Fitting a minibinder to a bacterial phosphatase

This site on a bacterial Ser/Thr protein phosphatase family protein poses a mixed chemical problem. Aromatic rings and prolines lie among charged side chains and exposed loop backbone, so a binder must cover nonpolar surface while offering partners to the polar groups it takes out of water.

Target sequence: MRLFALSDIHTDFEENESWLGQLSKVDYLNDALILAGDVSDSITRVERCFEQVCKRFEVVFFVPGNHDLWVNRCGSENSIKKFGLLKSICRQYGIQISRSHIGATEIIPLLGWYDYSFGSLTIELQRAWMDFRNCRWPSDLSTTSDVCEYFLSQNSLERSTAKRVVTFSHFVPRIDLMPHYIPPRHRVVYPVLGSLRIDEQLRELGSSVHIYGHSHVNRDLHLNGVRYINNAQGYPSETWIDKRLQCVIEDL

Starting binder sequence: MFKLNFDLPDNLNKKQLKKVVSFIAMFYFDALEAIEESEDPEELEKELRKEFQEEYERRLKKILQ

Predicted structure:
Amino acid sequence: MRLFALSDIHTDFEENESWLGQLSKVDYLNDALILAGDVSDSITRVERCFEQVCKRFEVVFFVPGNHDLWVNRCGSENSIKKFGLLKSICRQYGIQISRSHIGATEIIPLLGWYDYSFGSLTIELQRAWMDFRNCRWPSDLSTTSDVCEYFLSQNSLERSTAKRVVTFSHFVPRIDLMPHYIPPRHRVVYPVLGSLRIDEQLRELGSSVHIYGHSHVNRDLHLNGVRYINNAQGYPSETWIDKRLQCVIEDL
Amino acid sequence: MFKLNFDLPDNLNKKQLKKVVSFIAMFYFDALEAIEESEDPEELEKELRKEFQEEYERRLKKILQ
Repeated sequence: MRLFALSDIHTDFEENESWLGQLSKVDYLNDALILAGDVSDSITRVERCFEQVCKRFEVVFFVPGNHDLWVNRCGSENSIKKFGLLKSICRQYGIQISRSHIGATEIIPLLGWYDYSFGSLTIELQRAWMDFRNCRWPSDLSTTSDVCEYFLSQNSLERSTAKRVVTFSHFVPRIDLMPHYIPPRHRVVYPVLGSLRIDEQLRELGSSVHIYGHSHVNRDLHLNGVRYINNAQGYPSETWIDKRLQCVIEDL
Repeated sequence: MFKLNFDLPDNLNKKQLKKVVSFIAMFYFDALEAIEESEDPEELEKELRKEFQEEYERRLKKILQ
């Protein structure tokens, strides 16, 4: 069984939904997919995406991204209720949202958010970042750090007995995964990319491979004994992204 | 002037070539802006040449599969 990675599919864009529909219906039937978030803020489009991936892969793993938790187009009262709805939909489709063994490997989802560990929140970012307008949090989650803690606290951190541990998140686990060619004007978003606490959790679990998304900056590199992979589909306008599935592990 | 060295494989089709050229263009102009704003542009240029070669080789391997 092979393991594939994909994130940031954004099926709100017709080109991206069409790309998903053109994937082989037979080539991946004995394979696993990690879907590392940002499918759509539309429940209907999330369900269509889940139907298509479940018909093509033997097992699918999922964590929500920030766009999946936007509430303005779906009628959910808040982003925590939408998270509960997404978990229910995953269970309906048989999508794995909890840690699971496949062969000698344990695959472990890491929920997360951002906590400004990668830089200071600027006024420019406060005004521009759509999560601040499209997510709605209950009153007991009053700060971005509270939201981050809410998601991180739900992760199962029990030590694995598996020979290999694969973790995945939507959010970026450490900022030095970002390449040096990114100019300072594009680094304004670094505070909302993720949290160093995600890297702490994956290392506590003994992960050797971590799959992530969110930045739309695709990477495949080793840092201090862990292989980090971002394989985002990205937006149609990001023409430099090679839009394909990535096989991460040939034999689980 | 900041310069990048690269070889284009002879066996790229037109679609593959567009992807490769799009990446090179994006990288080069972002790198130029980063260098202009750097406190140590000479050191950053060395890092960017290494980073370009690593990303370029990875993309070519993926595209040619």

The binder has 65 residues and meets the site with two helices; all residues numbered above 65 belong to the target. Every structure and outcome here is a computed prediction, untested by experiment. Each candidate mutates the baseline, the best design so far, and is compared with it.

What happens with Asp30His and Glu51Val? The binder's Asp30 rests on the target's Tyr181 and Pro183, while Glu51 lies against Pro179 and hydrogen-bonds to His180 and the backbone of His180 and Tyr181. The candidate ranks far worse, with no reliable binding pose. Valine cannot make those hydrogen bonds, a plausible cause, though the histidine may contribute.

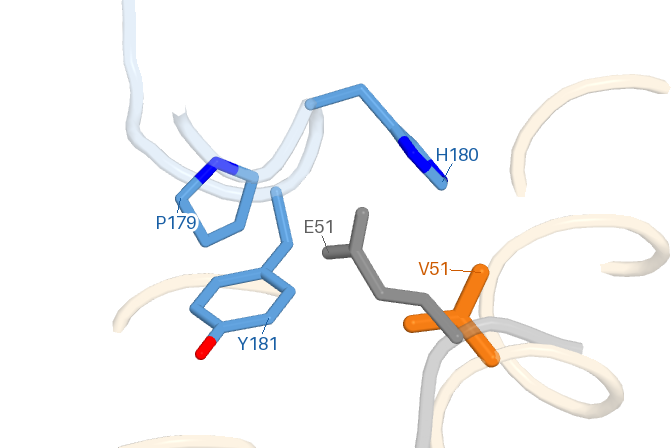
Glu51Val, with the old side chain gray, the new one orange, and target Pro179, His180 and Tyr181 blue. Throughout, dashed lines are the polar contacts of just the one model drawn; a bond that most other predictions lack is treated as absent in the text.

How do Phe27Gln and Glu33Tyr fare? Phe27 touches Tyr181, and Glu33 sits against Pro183 and forms a salt bridge with Arg185. The predicted loss is large, and the binder's placement becomes uncertain. Giving up an aromatic contact, a charge pair or both may be responsible.

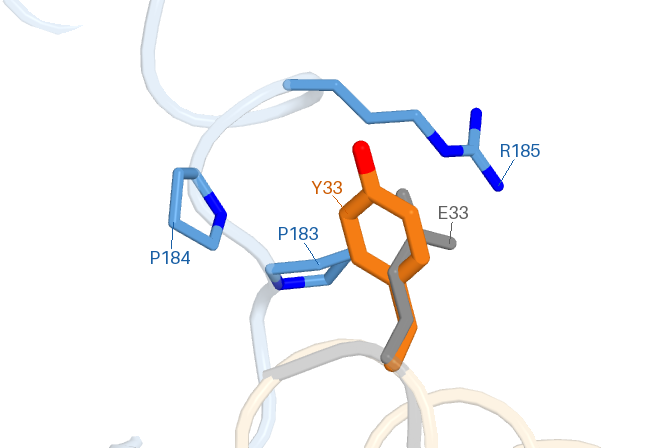
Glu33Tyr, overlaid on the earlier pose beside target Pro183, Pro184 and Arg185.

What of Glu37Leu with Glu55Asp? Glu37 contacts Pro184, and Glu55 pairs with the charge of Arg219. This ranks far worse and yields no dependable complex. The shorter aspartate might not reach Arg219, but the two effects cannot be separated.

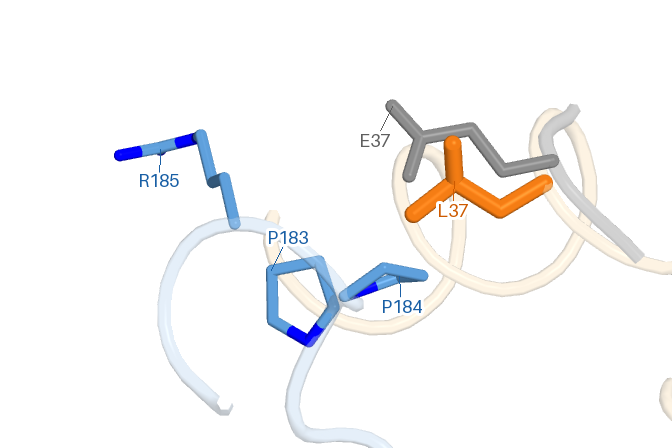
Glu37Leu near target Pro183, Pro184 and Arg185.

Where do Lys19Arg and Glu55His lead? The old residues form salt bridges with Asp242 and Arg219, respectively. The result is a large predicted loss, without a trustworthy pose. Arginine keeps its position's charge whereas histidine does not, though either new shape could fit poorly.

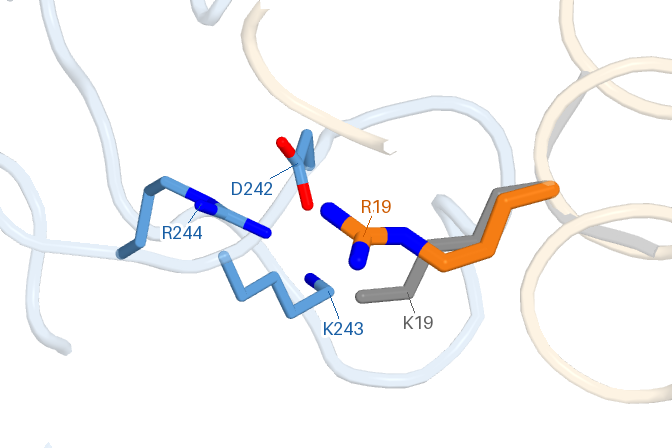
Lys19Arg, overlaid on the earlier pose beside target Asp242, Lys243 and Arg244.

What does Asp30Asn do alone, where the aspartate lies on Tyr181 and Pro183? It ranks far better and becomes the baseline. Asparagine touches the same two residues with nearly the same shape. The likely advantage is that a neutral amide costs less to withdraw from water against these rings than a charged carboxylate.

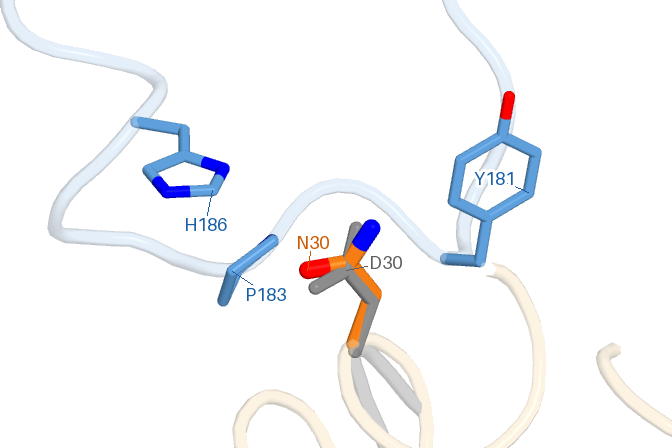
Asp30Asn among target Tyr181, Pro183 and His186.

How does this baseline respond to Phe23Ile and Glu37Val? Phe23 only grazes Trp240, while Glu37 meets Pro184. The candidate ranks far worse and cannot be placed with confidence. Such modest contacts explain little, but both replacements are beta-branched and could destabilize the first helix.

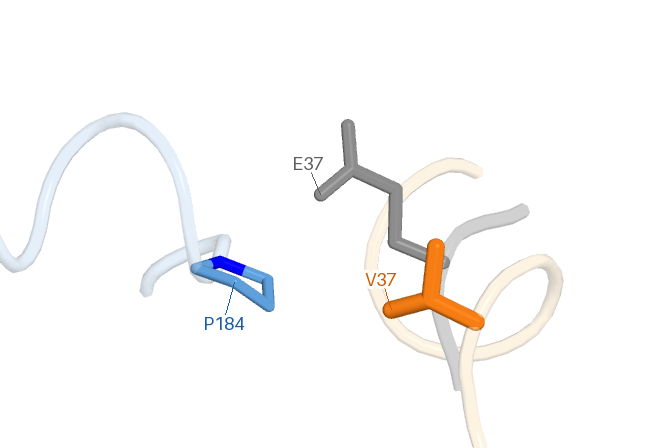
Glu37Val beside target Pro184.

What follows from Asn30Tyr and Gln65Asp? Asn30 lies on Tyr181 and Pro183, and the terminal Gln65 just brushes Arg244. A large predicted loss follows. Both positions keep their contacts, and Glu37 even gains a hydrogen bond to the Arg185 backbone, so the contacts do not explain the result.

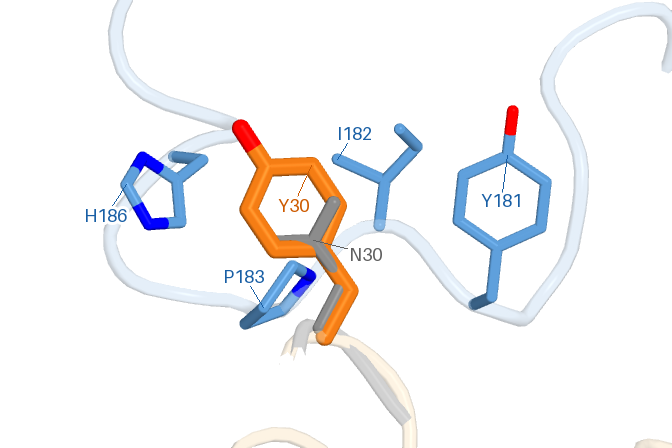
Asn30Tyr with target Tyr181, Ile182, Pro183 and His186.

And Asn30Trp with Glu33Val, replacing the amide on Tyr181 and Pro183 and the acid paired with Arg185? This ranks far worse, with no credible pose. Tryptophan may be too bulky here, and valine cannot form the salt bridge.

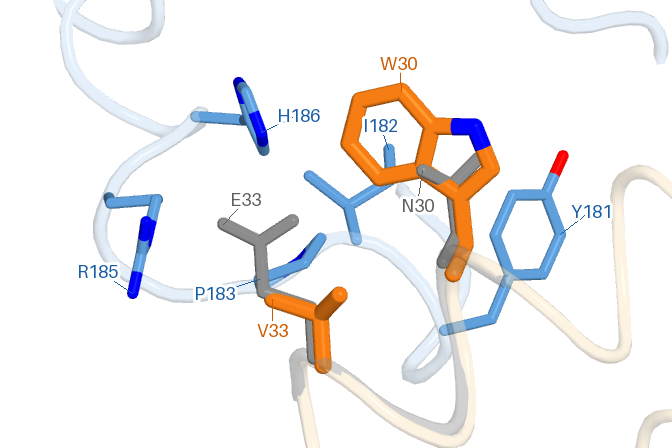
Asn30Trp and Glu33Val with target Tyr181, Ile182, Pro183, Arg185 and His186.

What comes of Ser22Asp and Glu55Met? Ser22 hydrogen-bonds to Thr239 and touches Trp240, while Glu55 pairs with Arg219. The candidate ranks better, and both mutations enter the baseline. Asp22 keeps the serine's contacts, Met55 settles against Tyr181, and Arg58 shifts from the Asn218 backbone to Asp220, making a hydrogen bond and a salt bridge. Extra nonpolar cover for Tyr181 may help, although neither mutation is tested alone.

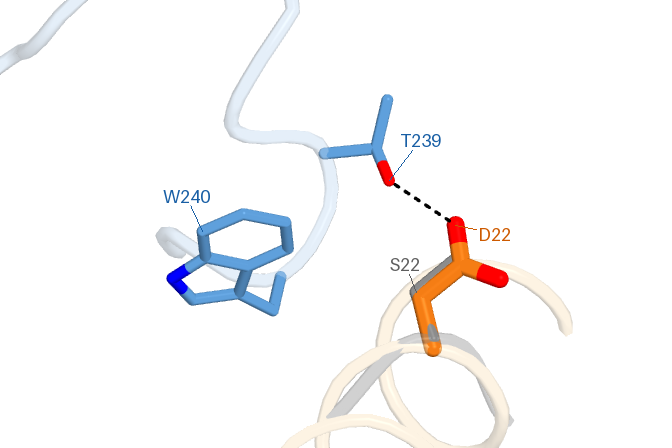
Ser22Asp beside target Thr239 and Trp240.

How do Leu48Val and Arg58Gln compare? Leu48 contacts His180 and Tyr181; Arg58 pairs with Asp220 but also sits near the positive Arg227. There is a predicted gain, and both are carried forward. Val48 retains the leucine's partners, Gln58 keeps a hydrogen bond to the Asp220 backbone, and the backbones of Ala31 and Tyr181 now hydrogen-bond. Relief of charge repulsion or a closer fit could outweigh the lost salt bridge.

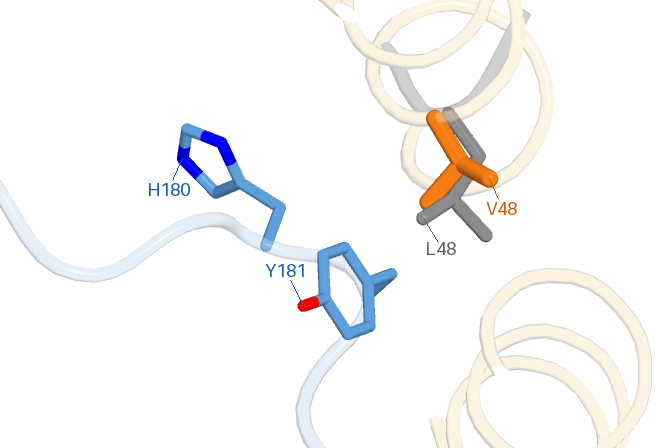
Leu48Val against target His180 and Tyr181.

What about Ala31Ser and Gln58Met, at the residues bonded to the backbones of Tyr181 and Asp220? The ranking is about the same, so the baseline stands. Both hydrogen bonds disappear, as does the Lys19 salt bridge, but Met58 spreads over Asn218, Arg219 and Asp220, and Glu54 pairs with Arg219. These changes may roughly cancel.

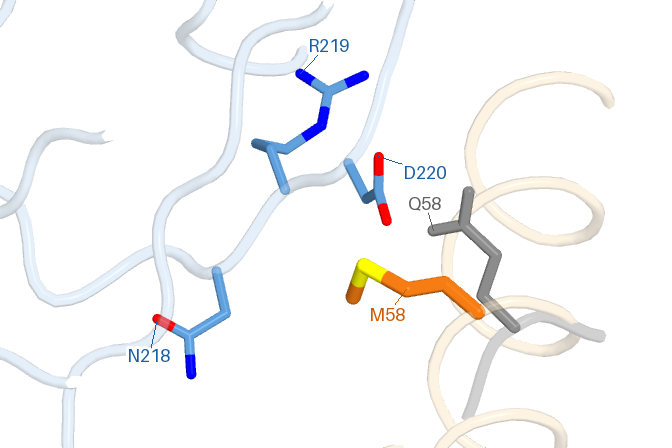
Gln58Met alongside target Asn218, Arg219 and Asp220.

What is the effect of Glu33Met alone, given the glutamate's contact with Pro183 and salt bridge to Arg185? It ranks worse. Methionine touches both residues and His186, and Glu37 takes over the pairing with Arg185, but Ala31 and Val48 lose their contacts with Tyr181. Added packing apparently does not replace an acid at position 33.

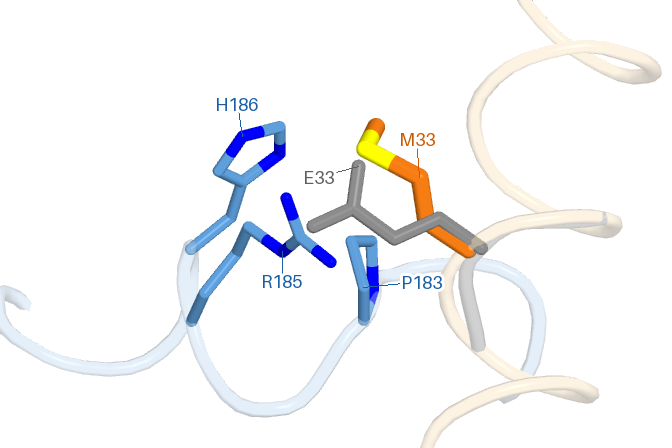
Glu33Met with target Pro183, Arg185 and His186.

Where do Asn30Thr and Val48Met land? In this baseline Asn30 hydrogen-bonds to His186 besides touching Tyr181 and Pro183, and Val48 meets His180 and Tyr181. The predicted loss is large. The packing partners remain, but the hydrogen bonds from position 30 to His186 and from Ala31 to Tyr181 are gone. Branched threonine or longer methionine may disturb the fit against this loop.

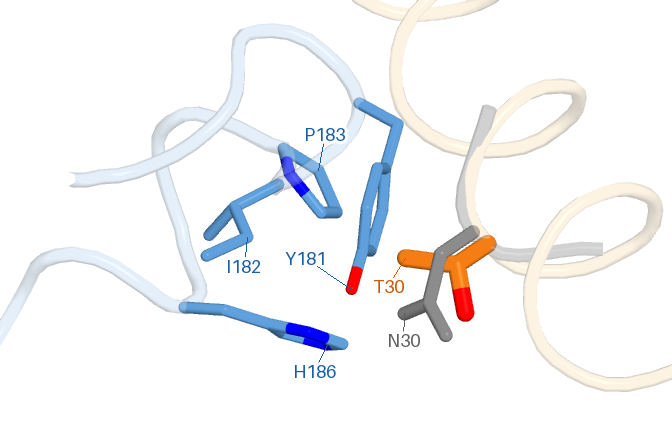
Asn30Thr with target Tyr181, Ile182, Pro183 and His186.

What if Phe27Val and Glu33Arg replace the ring on Tyr181 and the acid paired with Arg185? The candidate ranks worse. Both new residues keep the same neighbours, but Arg33 brings a positive charge close to Arg185. Repulsion is a likely contributor, and the smaller valine may also cover Tyr181 less well.

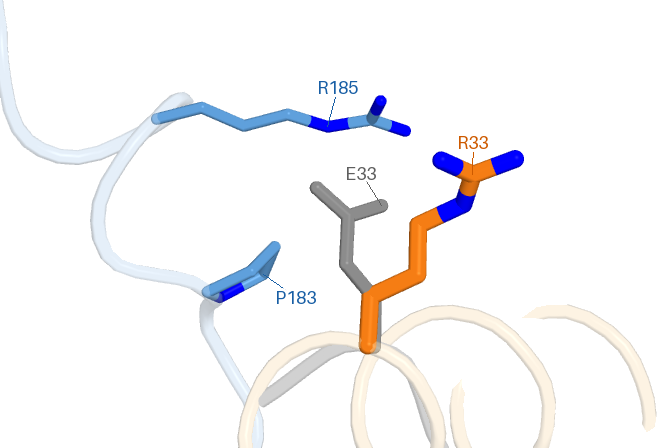
Glu33Arg beside target Pro183 and Arg185.

How does Asp22His fare with the reversal Val48Leu? Asp22 contacts Thr239 and Trp240, and Val48 contacts His180 and Tyr181. The result is about level, and neither is kept. His22 preserves the hydrogen bond to Thr239, and Leu48 keeps both partners, though the Ala31 hydrogen bond and Lys19 salt bridge are lost. This hints that Arg58Gln mattered more than Leu48Val earlier.

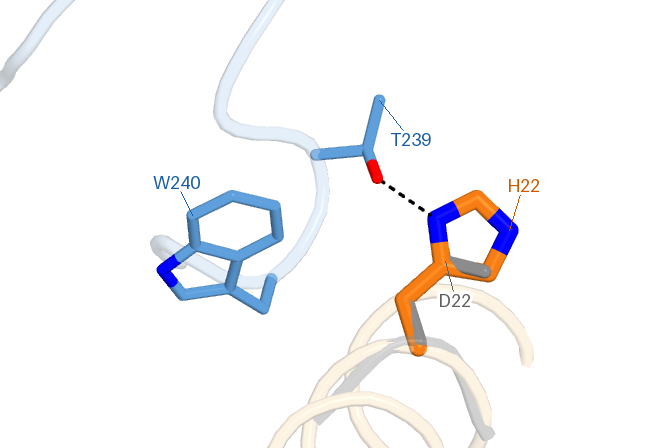
Asp22His beside target Thr239 and Trp240.

What does Val21Leu change, at a position with no lasting target contact? The ranking is essentially unchanged, and the baseline stays. Leucine makes no steady contact either. The hydrogen bond from Asn30 to His186 disappears, suggesting that it is not the asparagine's main contribution.

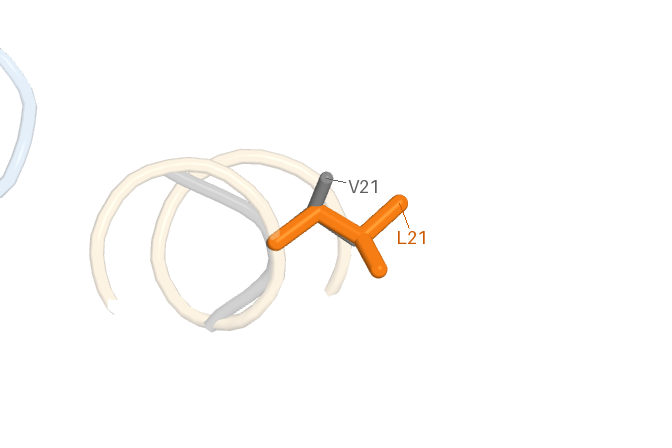
Val21Leu on the binder, with no target residue near enough to draw.

The best design overall carries Ser22Asp, Asp30Asn, Leu48Val, Glu55Met and Arg58Gln. It ranks far better than the start, and its interface is predicted with confidence.

Final binder sequence: MFKLNFDLPDNLNKKQLKKVVDFIAMFYFNALEAIEESEDPEELEKEVRKEFQEMYEQRLKKILQ

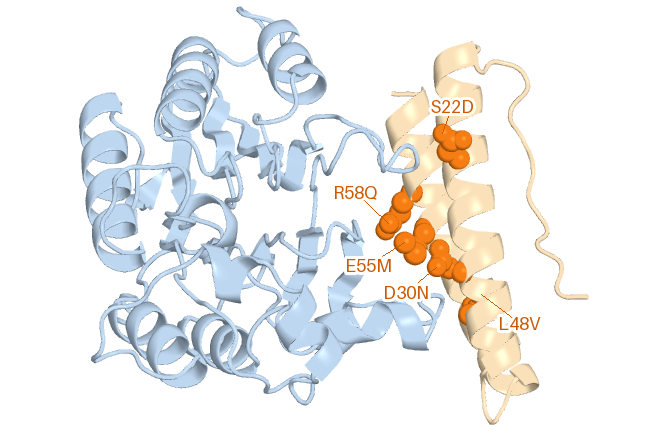
The final complex, with the target pale blue, the binder pale orange and the mutated side chains as orange spheres.

The predictions favor a binder that surrounds the target's Tyr181 with uncharged side chains: Met26, Phe27 and Asn30 from the first helix, and valine or leucine at 48 with Met55 from the second. The clearest preference is asparagine over aspartate at 30. Aromatic residues and threonine there appear only in much worse candidates, though always with a second mutation.

Around this patch, the models favor an acid at 33 facing Arg185, rather than a nonpolar or positive residue. Glu51, bonded to the loop at His180, and Glu37, against Pro184, are best retained, on the weaker evidence of paired mutations. Position 22 accepts several side chains that hydrogen-bond to Thr239, while position 58 seems better neutral than positive near Arg227. Extra contacts alone are no reason to expect tighter binding, especially when they cost the amide at 30 or the acid at 33.